Researcher: The target is the Holliday junction resolvase RecU from Mycoplasmatota: MILETIINNTLDFYNQNNVAIMHKKMLDISFKKIGKDLTVKDAFVLKKSTVDYYGIYKGIFVAFEAKSTKENTLNLKQIQEHQLNYLKKIRHHHGCAFLIIFFKEFERFFLLDIAKLDLNQKSISLNFLEQNGIEVILTYPGIIDFADHIFDML

The starting minibinder is: DAFLRLHERRHVARIAPLRDEIEYGDLSPEEKRDTARLIGIIDRSFDVWYARESARRARLGLDN

In silico complex, binder last:
Amino acid sequence: MILETIINNTLDFYNQNNVAIMHKKMLDISFKKIGKDLTVKDAFVLKKSTVDYYGIYKGIFVAFEAKSTKENTLNLKQIQEHQLNYLKKIRHHHGCAFLIIFFKEFERFFLLDIAKLDLNQKSISLNFLEQNGIEVILTYPGIIDFADHIFDML
Amino acid sequence: DAFLRLHERRHVARIAPLRDEIEYGDLSPEEKRDTARLIGIIDRSFDVWYARESARRARLGLDN
């Protein structure tokens, strides 16, 4: 809740100020009919195959996922395999692919380049992110300004 | 300073829906705590900006 609201504020700020074009992916659905009242009939949710956030910044395709934890570690099971696979593909194609990780009880935010993720471990610790990530401090008007770090994660 | 007052009004307007959710919404106790934390984080970011911008504008003679 906290992190998602701040990211939405950040994406809106970037779009309104012509910094980047950024989107949040919505639910993928399939359906057989649209009713006369524009209702969707026989709808079902499709399996996700991408990440929740993506866009373009200065010609660079940018994609990321956002995760929060109450603990001082983020369990890697919170990151879906399809999300990791998509981010790896973006990096392979020379895009910017990262995680935004929020430690709720410490109120700290980190960017982690997907290339620095250690898949041999079961979790990502606060200490690991202090060593391997980029800490971002929230700025007015309530945004996490990740655009300044995009070139550092290529 | 009209510039600073404008941004203060924008900040208050940005926070107001969150405060309304706490007071009048159907939030669980945990959701209220999270929303209050979010308000605090946003407020602190504004306070830092306001202090820095106020000092910069005074130094440059823009504070009217």

Modeller: All structures and binding effects here are computed predictions, not measurements.

Researcher: The first round is R37E in the binder. Is that variant a weaker or stronger partner?

Modeller: Neither, by prediction. In the binder's second helix, Arg37 touches target Ile2, hydrogen-bonds to the Lys104 backbone and forms salt bridges with Glu105 and Glu107. Glutamate keeps only the Ile2 contact and puts a like charge near Glu107. The contacts don't explain why that is tolerated.

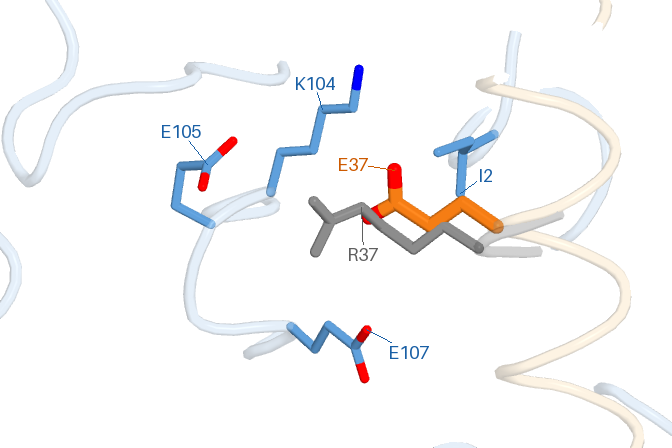
R37E, with the old side chain in gray, the new one in orange, and target Ile2, Lys104, Glu105 and Glu107 in blue. Each close-up shows one of several predicted models, with close polar atoms joined by dashes; the text follows the consensus of the predictions, so the two can differ.

Researcher: Up, down or flat: how does S45Y affect binding?

Modeller: Down, in the model. Binder Ser45 rests against target loop residues Leu138 and Thr139. Tyrosine also reaches Tyr140, Pro141 and Gly142, while binder Arg37 loses its packing against target Glu107. The ring may be too bulky to let the helix sit comfortably.

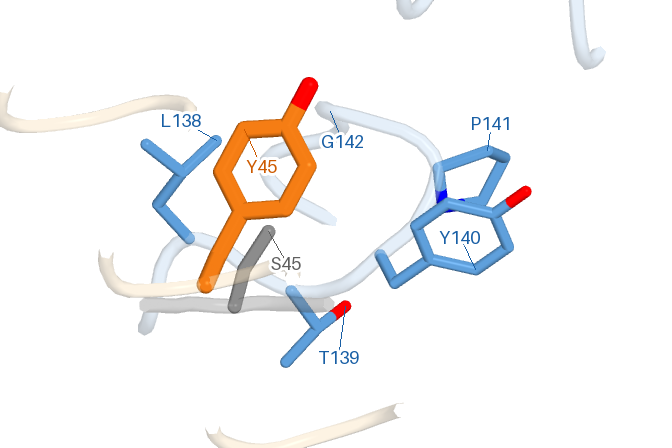
S45Y beside target Leu138 through Gly142.

Researcher: Is S45T likely to reinforce the interaction?

Modeller: No, predicted binding stays about the same. Threonine keeps serine's contacts and adds target Tyr140, but binder Arg37 loses its packing and salt bridge with target Glu107. The gain and losses may offset each other.

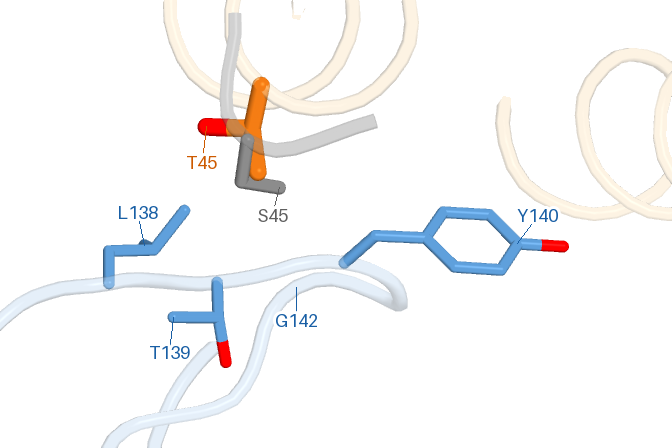
S45T with target Leu138, Thr139, Tyr140 and Gly142.

Researcher: Briefly, what is the expected effect of I42V?

Modeller: Essentially none is expected. Neither isoleucine nor the smaller valine makes lasting contact with the target here, so there is probably little to lose.

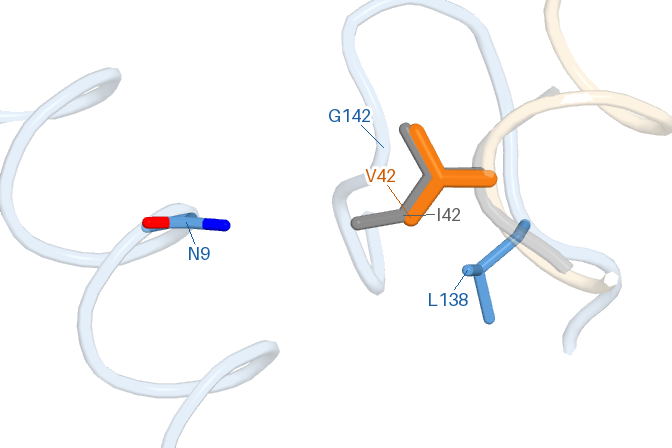
I42V with target Asn9, Leu138 and Gly142.

Researcher: Is it true that F46A would leave binding unaffected?

Modeller: No, predicted binding drops sharply. Binder Phe46 lies against target Tyr140, which alanine cannot reach. That pairing of aromatic rings appears to be an anchor.

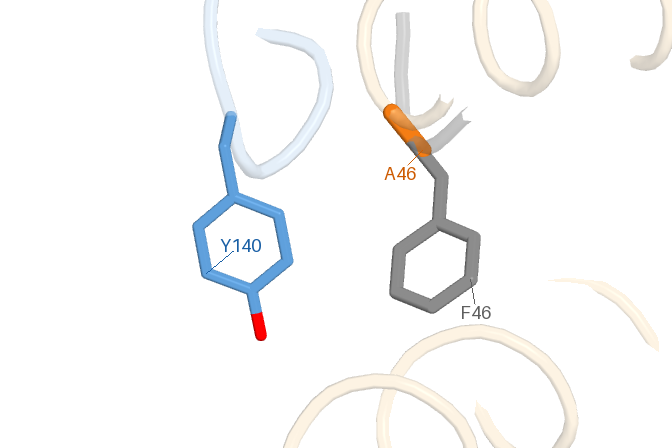
F46A beside target Tyr140.

Researcher: Would I41R with S45R bind better or worse than the best design so far?

Modeller: Far worse, by prediction. Binder Ile41 touches target Glu107 and Leu138, and binder Ser45 meets target Leu138 and Thr139. With both arginines, the binder cannot be placed reliably. Long, charged side chains probably fit poorly around that leucine, though neither mutation can be blamed alone.

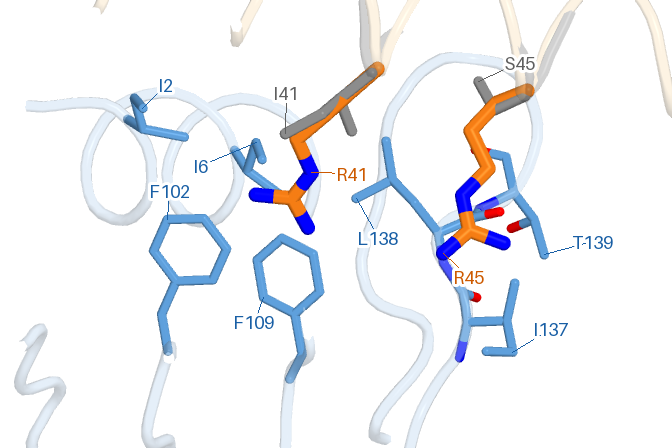
I41R and S45R laid onto the earlier pose, with target Ile2, Phe102, Phe109, Leu138 and Thr139.

Researcher: Does D34Y make a weaker or stronger partner?

Modeller: A much weaker one, the model suggests. Binder Asp34 touches target Ile2 and forms a salt bridge with Lys104. Tyrosine removes the charge and adds bulk, either of which could explain why no dependable binding arrangement emerges.

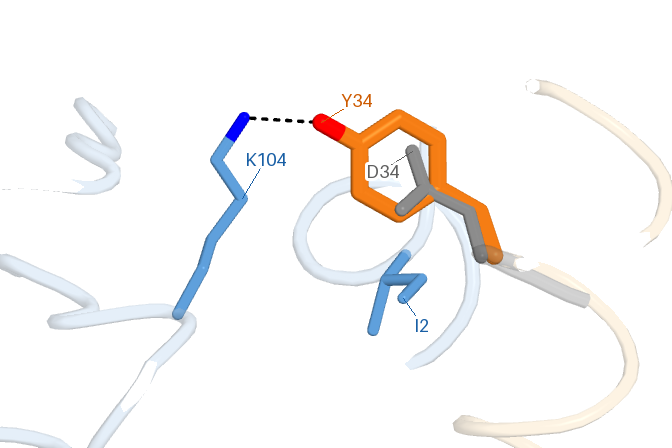
D34Y with target Ile2 and Lys104.

Researcher: Is binding up, down or flat with S45A?

Modeller: Up, by prediction, making this the best design so far, and Ala45 carries forward. Alanine touches target Leu138 and Thr139 just as serine does. My inference is that this snug spot prefers a small side chain with no hydroxyl to strip of water.

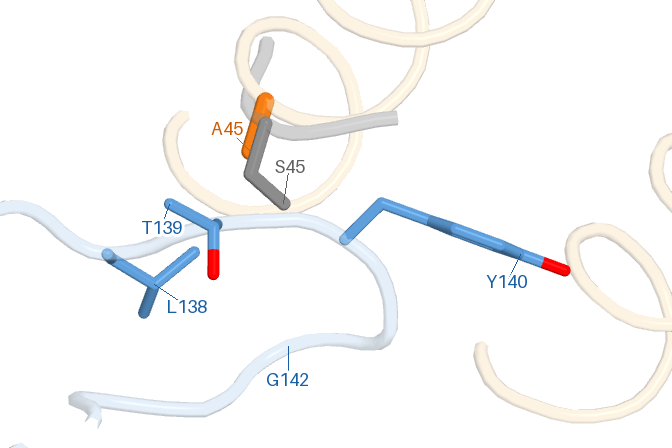
S45A with target Leu138, Thr139, Tyr140 and Gly142.

Researcher: Are H7F and R37G together likely to reinforce the interaction?

Modeller: No, they are predicted to undermine it severely. His7, in the binder's first helix, packs and hydrogen-bonds with target Tyr140; phenylalanine keeps only the packing. Glycine gives up the contacts of binder Arg37 and may loosen the helix. Binder Ile42 also loses a contact with target Gly142 that it has in the Ala45 design. This round cannot separate the two mutations' effects.

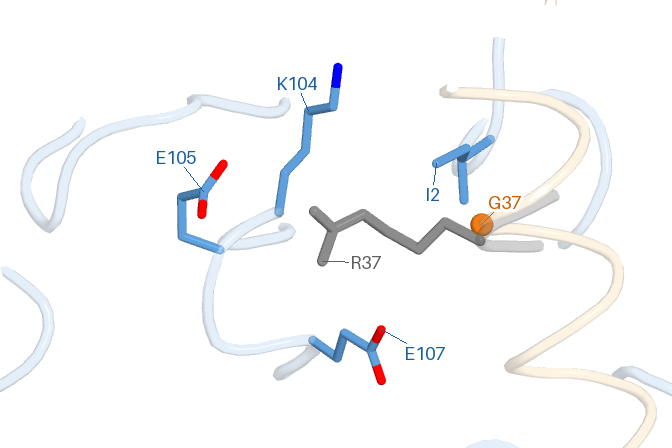
R37G with target Ile2, Lys104, Glu105 and Glu107.

Researcher: What is the expected effect of D34Y now that the binder has Ala45?

Modeller: It is again expected to diminish binding greatly. The salt bridge to target Lys104 is no longer possible, and the binder's placement is uncertain. Ala45 does not compensate.

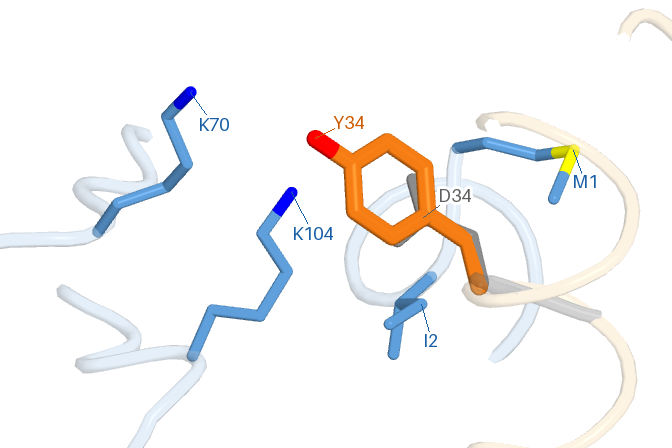
D34Y laid onto the earlier pose, with target Met1, Ile2, Lys70 and Lys104.

Researcher: Would W49K leave binding unaffected?

Modeller: No, computed binding falls steeply. Lysine still touches target Tyr140, as binder Trp49 does, but binder His7 loses its backbone hydrogen bond with that tyrosine. A flexible, charged chain seems a poor substitute for a broad ring.

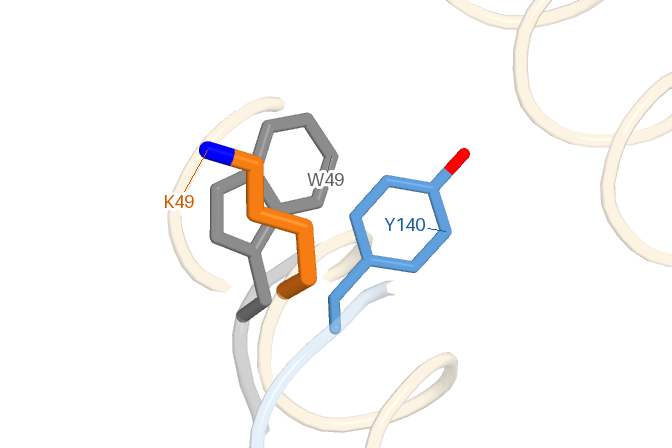
W49K beside target Tyr140.

Researcher: Would L38E bind better or worse than the best design so far?

Modeller: Far worse, in the model. Binder Leu38 nestles against Ile2, Thr5 and Ile6 on a target helix, whereas the glutamate variant has no trustworthy pose. Burying a charge on this largely nonpolar patch is probably costly.

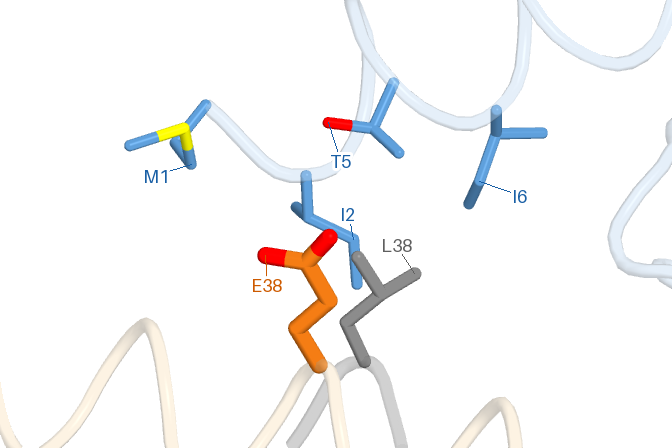
L38E with target Met1, Ile2, Thr5 and Ile6.

Researcher: Is the R10A variant a weaker or stronger partner?

Modeller: Apparently neither, by prediction. Binder Arg10 only grazes target Tyr140, and so does alanine, suggesting that the long side chain contributes little.

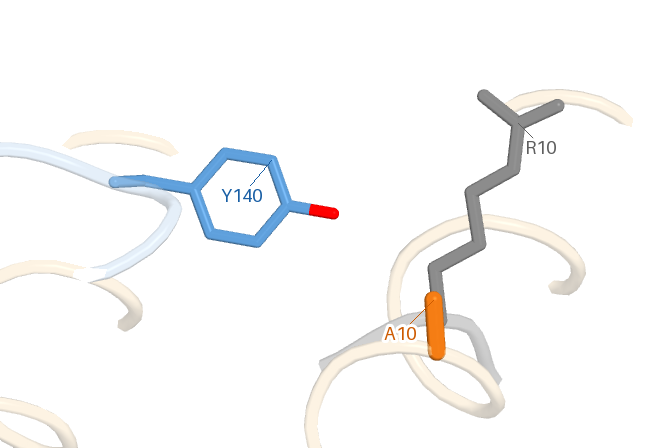
R10A beside target Tyr140.

Researcher: Up, down or flat for R14Q with I42L?

Modeller: Predicted binding goes up, and both mutations join the best design so far. Binder Arg14 hydrogen-bonds to target Tyr140 and leans on Pro141; glutamine instead hydrogen-bonds to the Pro141 backbone. Binder Leu42 keeps isoleucine's contact with target Gly142, and binder Arg37 gains packing against target Glu105. The fit along the target loop may improve, but either mutation could be responsible.

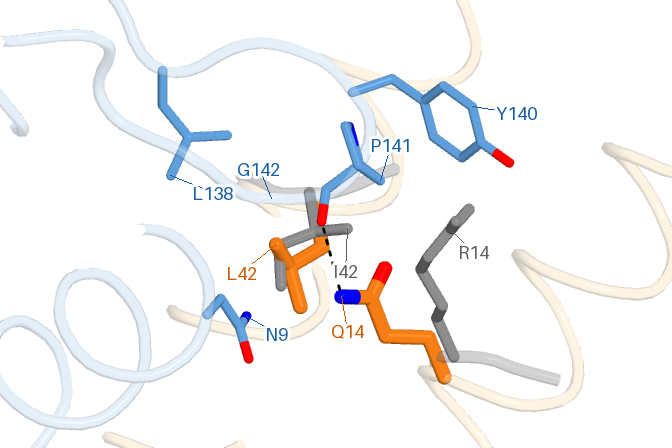
R14Q and I42L with target Asn9, Leu138, Tyr140, Pro141 and Gly142.

Researcher: Is I41M likely to reinforce the interaction?

Modeller: Yes, the model says so, and it carries forward. Binder Ile41 touches target Glu107 and Leu138. Methionine keeps both and also reaches target Ile2, Phe102 and Phe109. Its longer, flexible, uncharged side chain plausibly fills a hydrophobic pocket that isoleucine leaves partly empty.

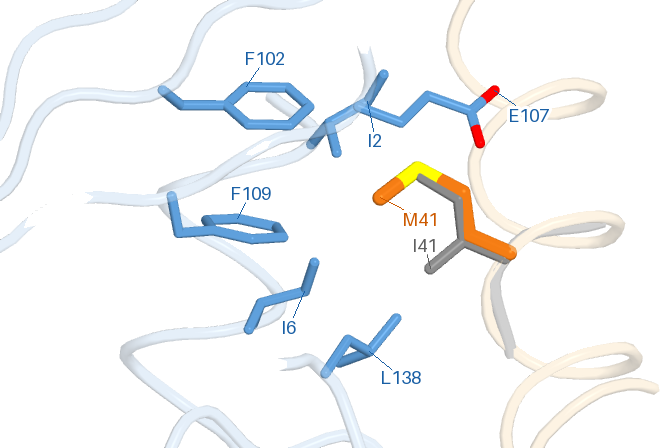
I41M with target Ile2, Ile6, Phe102, Glu107, Phe109 and Leu138.

Researcher: In short, what should I expect from R37N with L38S?

Modeller: They are expected to diminish binding. Asparagine holds none of binder Arg37's contacts, and serine only brushes target Ile2, where leucine covers Ile2, Thr5 and Ile6. Binder Asp34 and Leu42 also lose touch with target Ile2 and Gly142, respectively. Given L38E, I suspect the missing leucine, but this round doesn't isolate it.

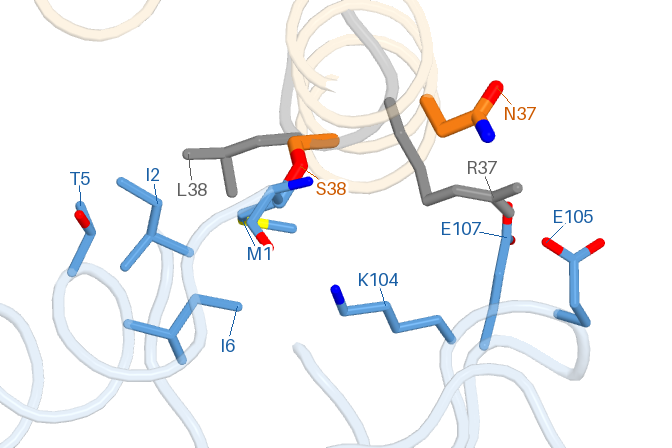
R37N and L38S with target Ile2, Thr5, Ile6, Lys104, Glu105 and Glu107.

Researcher: Is it true that R37Q would leave binding unaffected?

Modeller: Yes, predicted binding is essentially unchanged, and the binder keeps Arg37. Glutamine retains the contact with target Ile2 and the hydrogen bond to the Lys104 backbone, replacing the salt bridges with a hydrogen bond to Glu107. As with R37E, the positive charge seems dispensable.

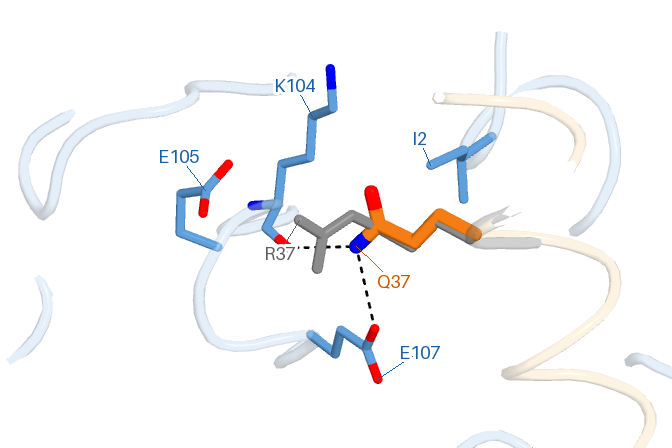
R37Q with target Ile2, Lys104, Glu105 and Glu107.

Researcher: Which design is best overall?

Modeller: The one carrying R14Q, I41M, I42L and S45A, which has a confidently modelled interface and is predicted to bind far better than the start: DAFLRLHERRHVAQIAPLRDEIEYGDLSPEEKRDTARLIGMLDRAFDVWYARESARRARLGLDN

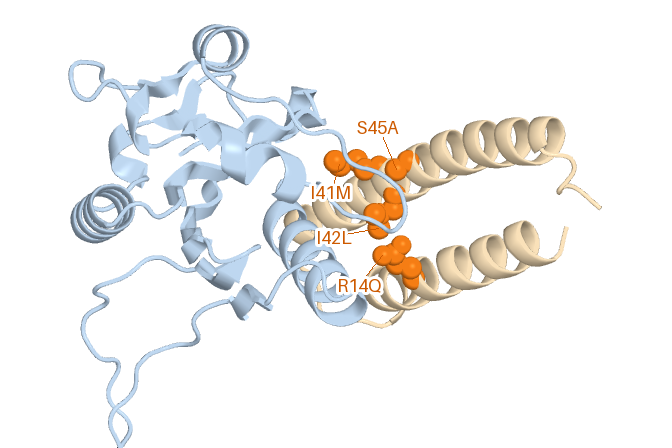
The final complex, with the target in pale blue, the binder in pale orange, and side chains that differ from the start as orange spheres.

Researcher: What does this target want from a binder?

Modeller: The predictions favor a nonpolar face on the binder's second helix. That means Leu38 against target Ile2, Thr5 and Ile6; Met41 reaching target Phe102 and Phe109; and a small Ala45 against target Leu138 and Thr139. They also favor aromatic binder residues, Phe46 and Trp49, around target Tyr140.

Among polar contacts, they favor binder Asp34 paired with target Lys104. Binder His7, hydrogen-bonding to target Tyr140, and the combination of binder Gln14 and Leu42 also look useful, though that evidence comes from paired mutations. Binder position 10 tolerates alanine, and position 37 tolerates glutamate or glutamine.

On the binder, the predictions argue against bulk at 45, tyrosine at 34, a negative charge at 38, arginines at 41 and 45 together, and removing the rings at 46 or 49.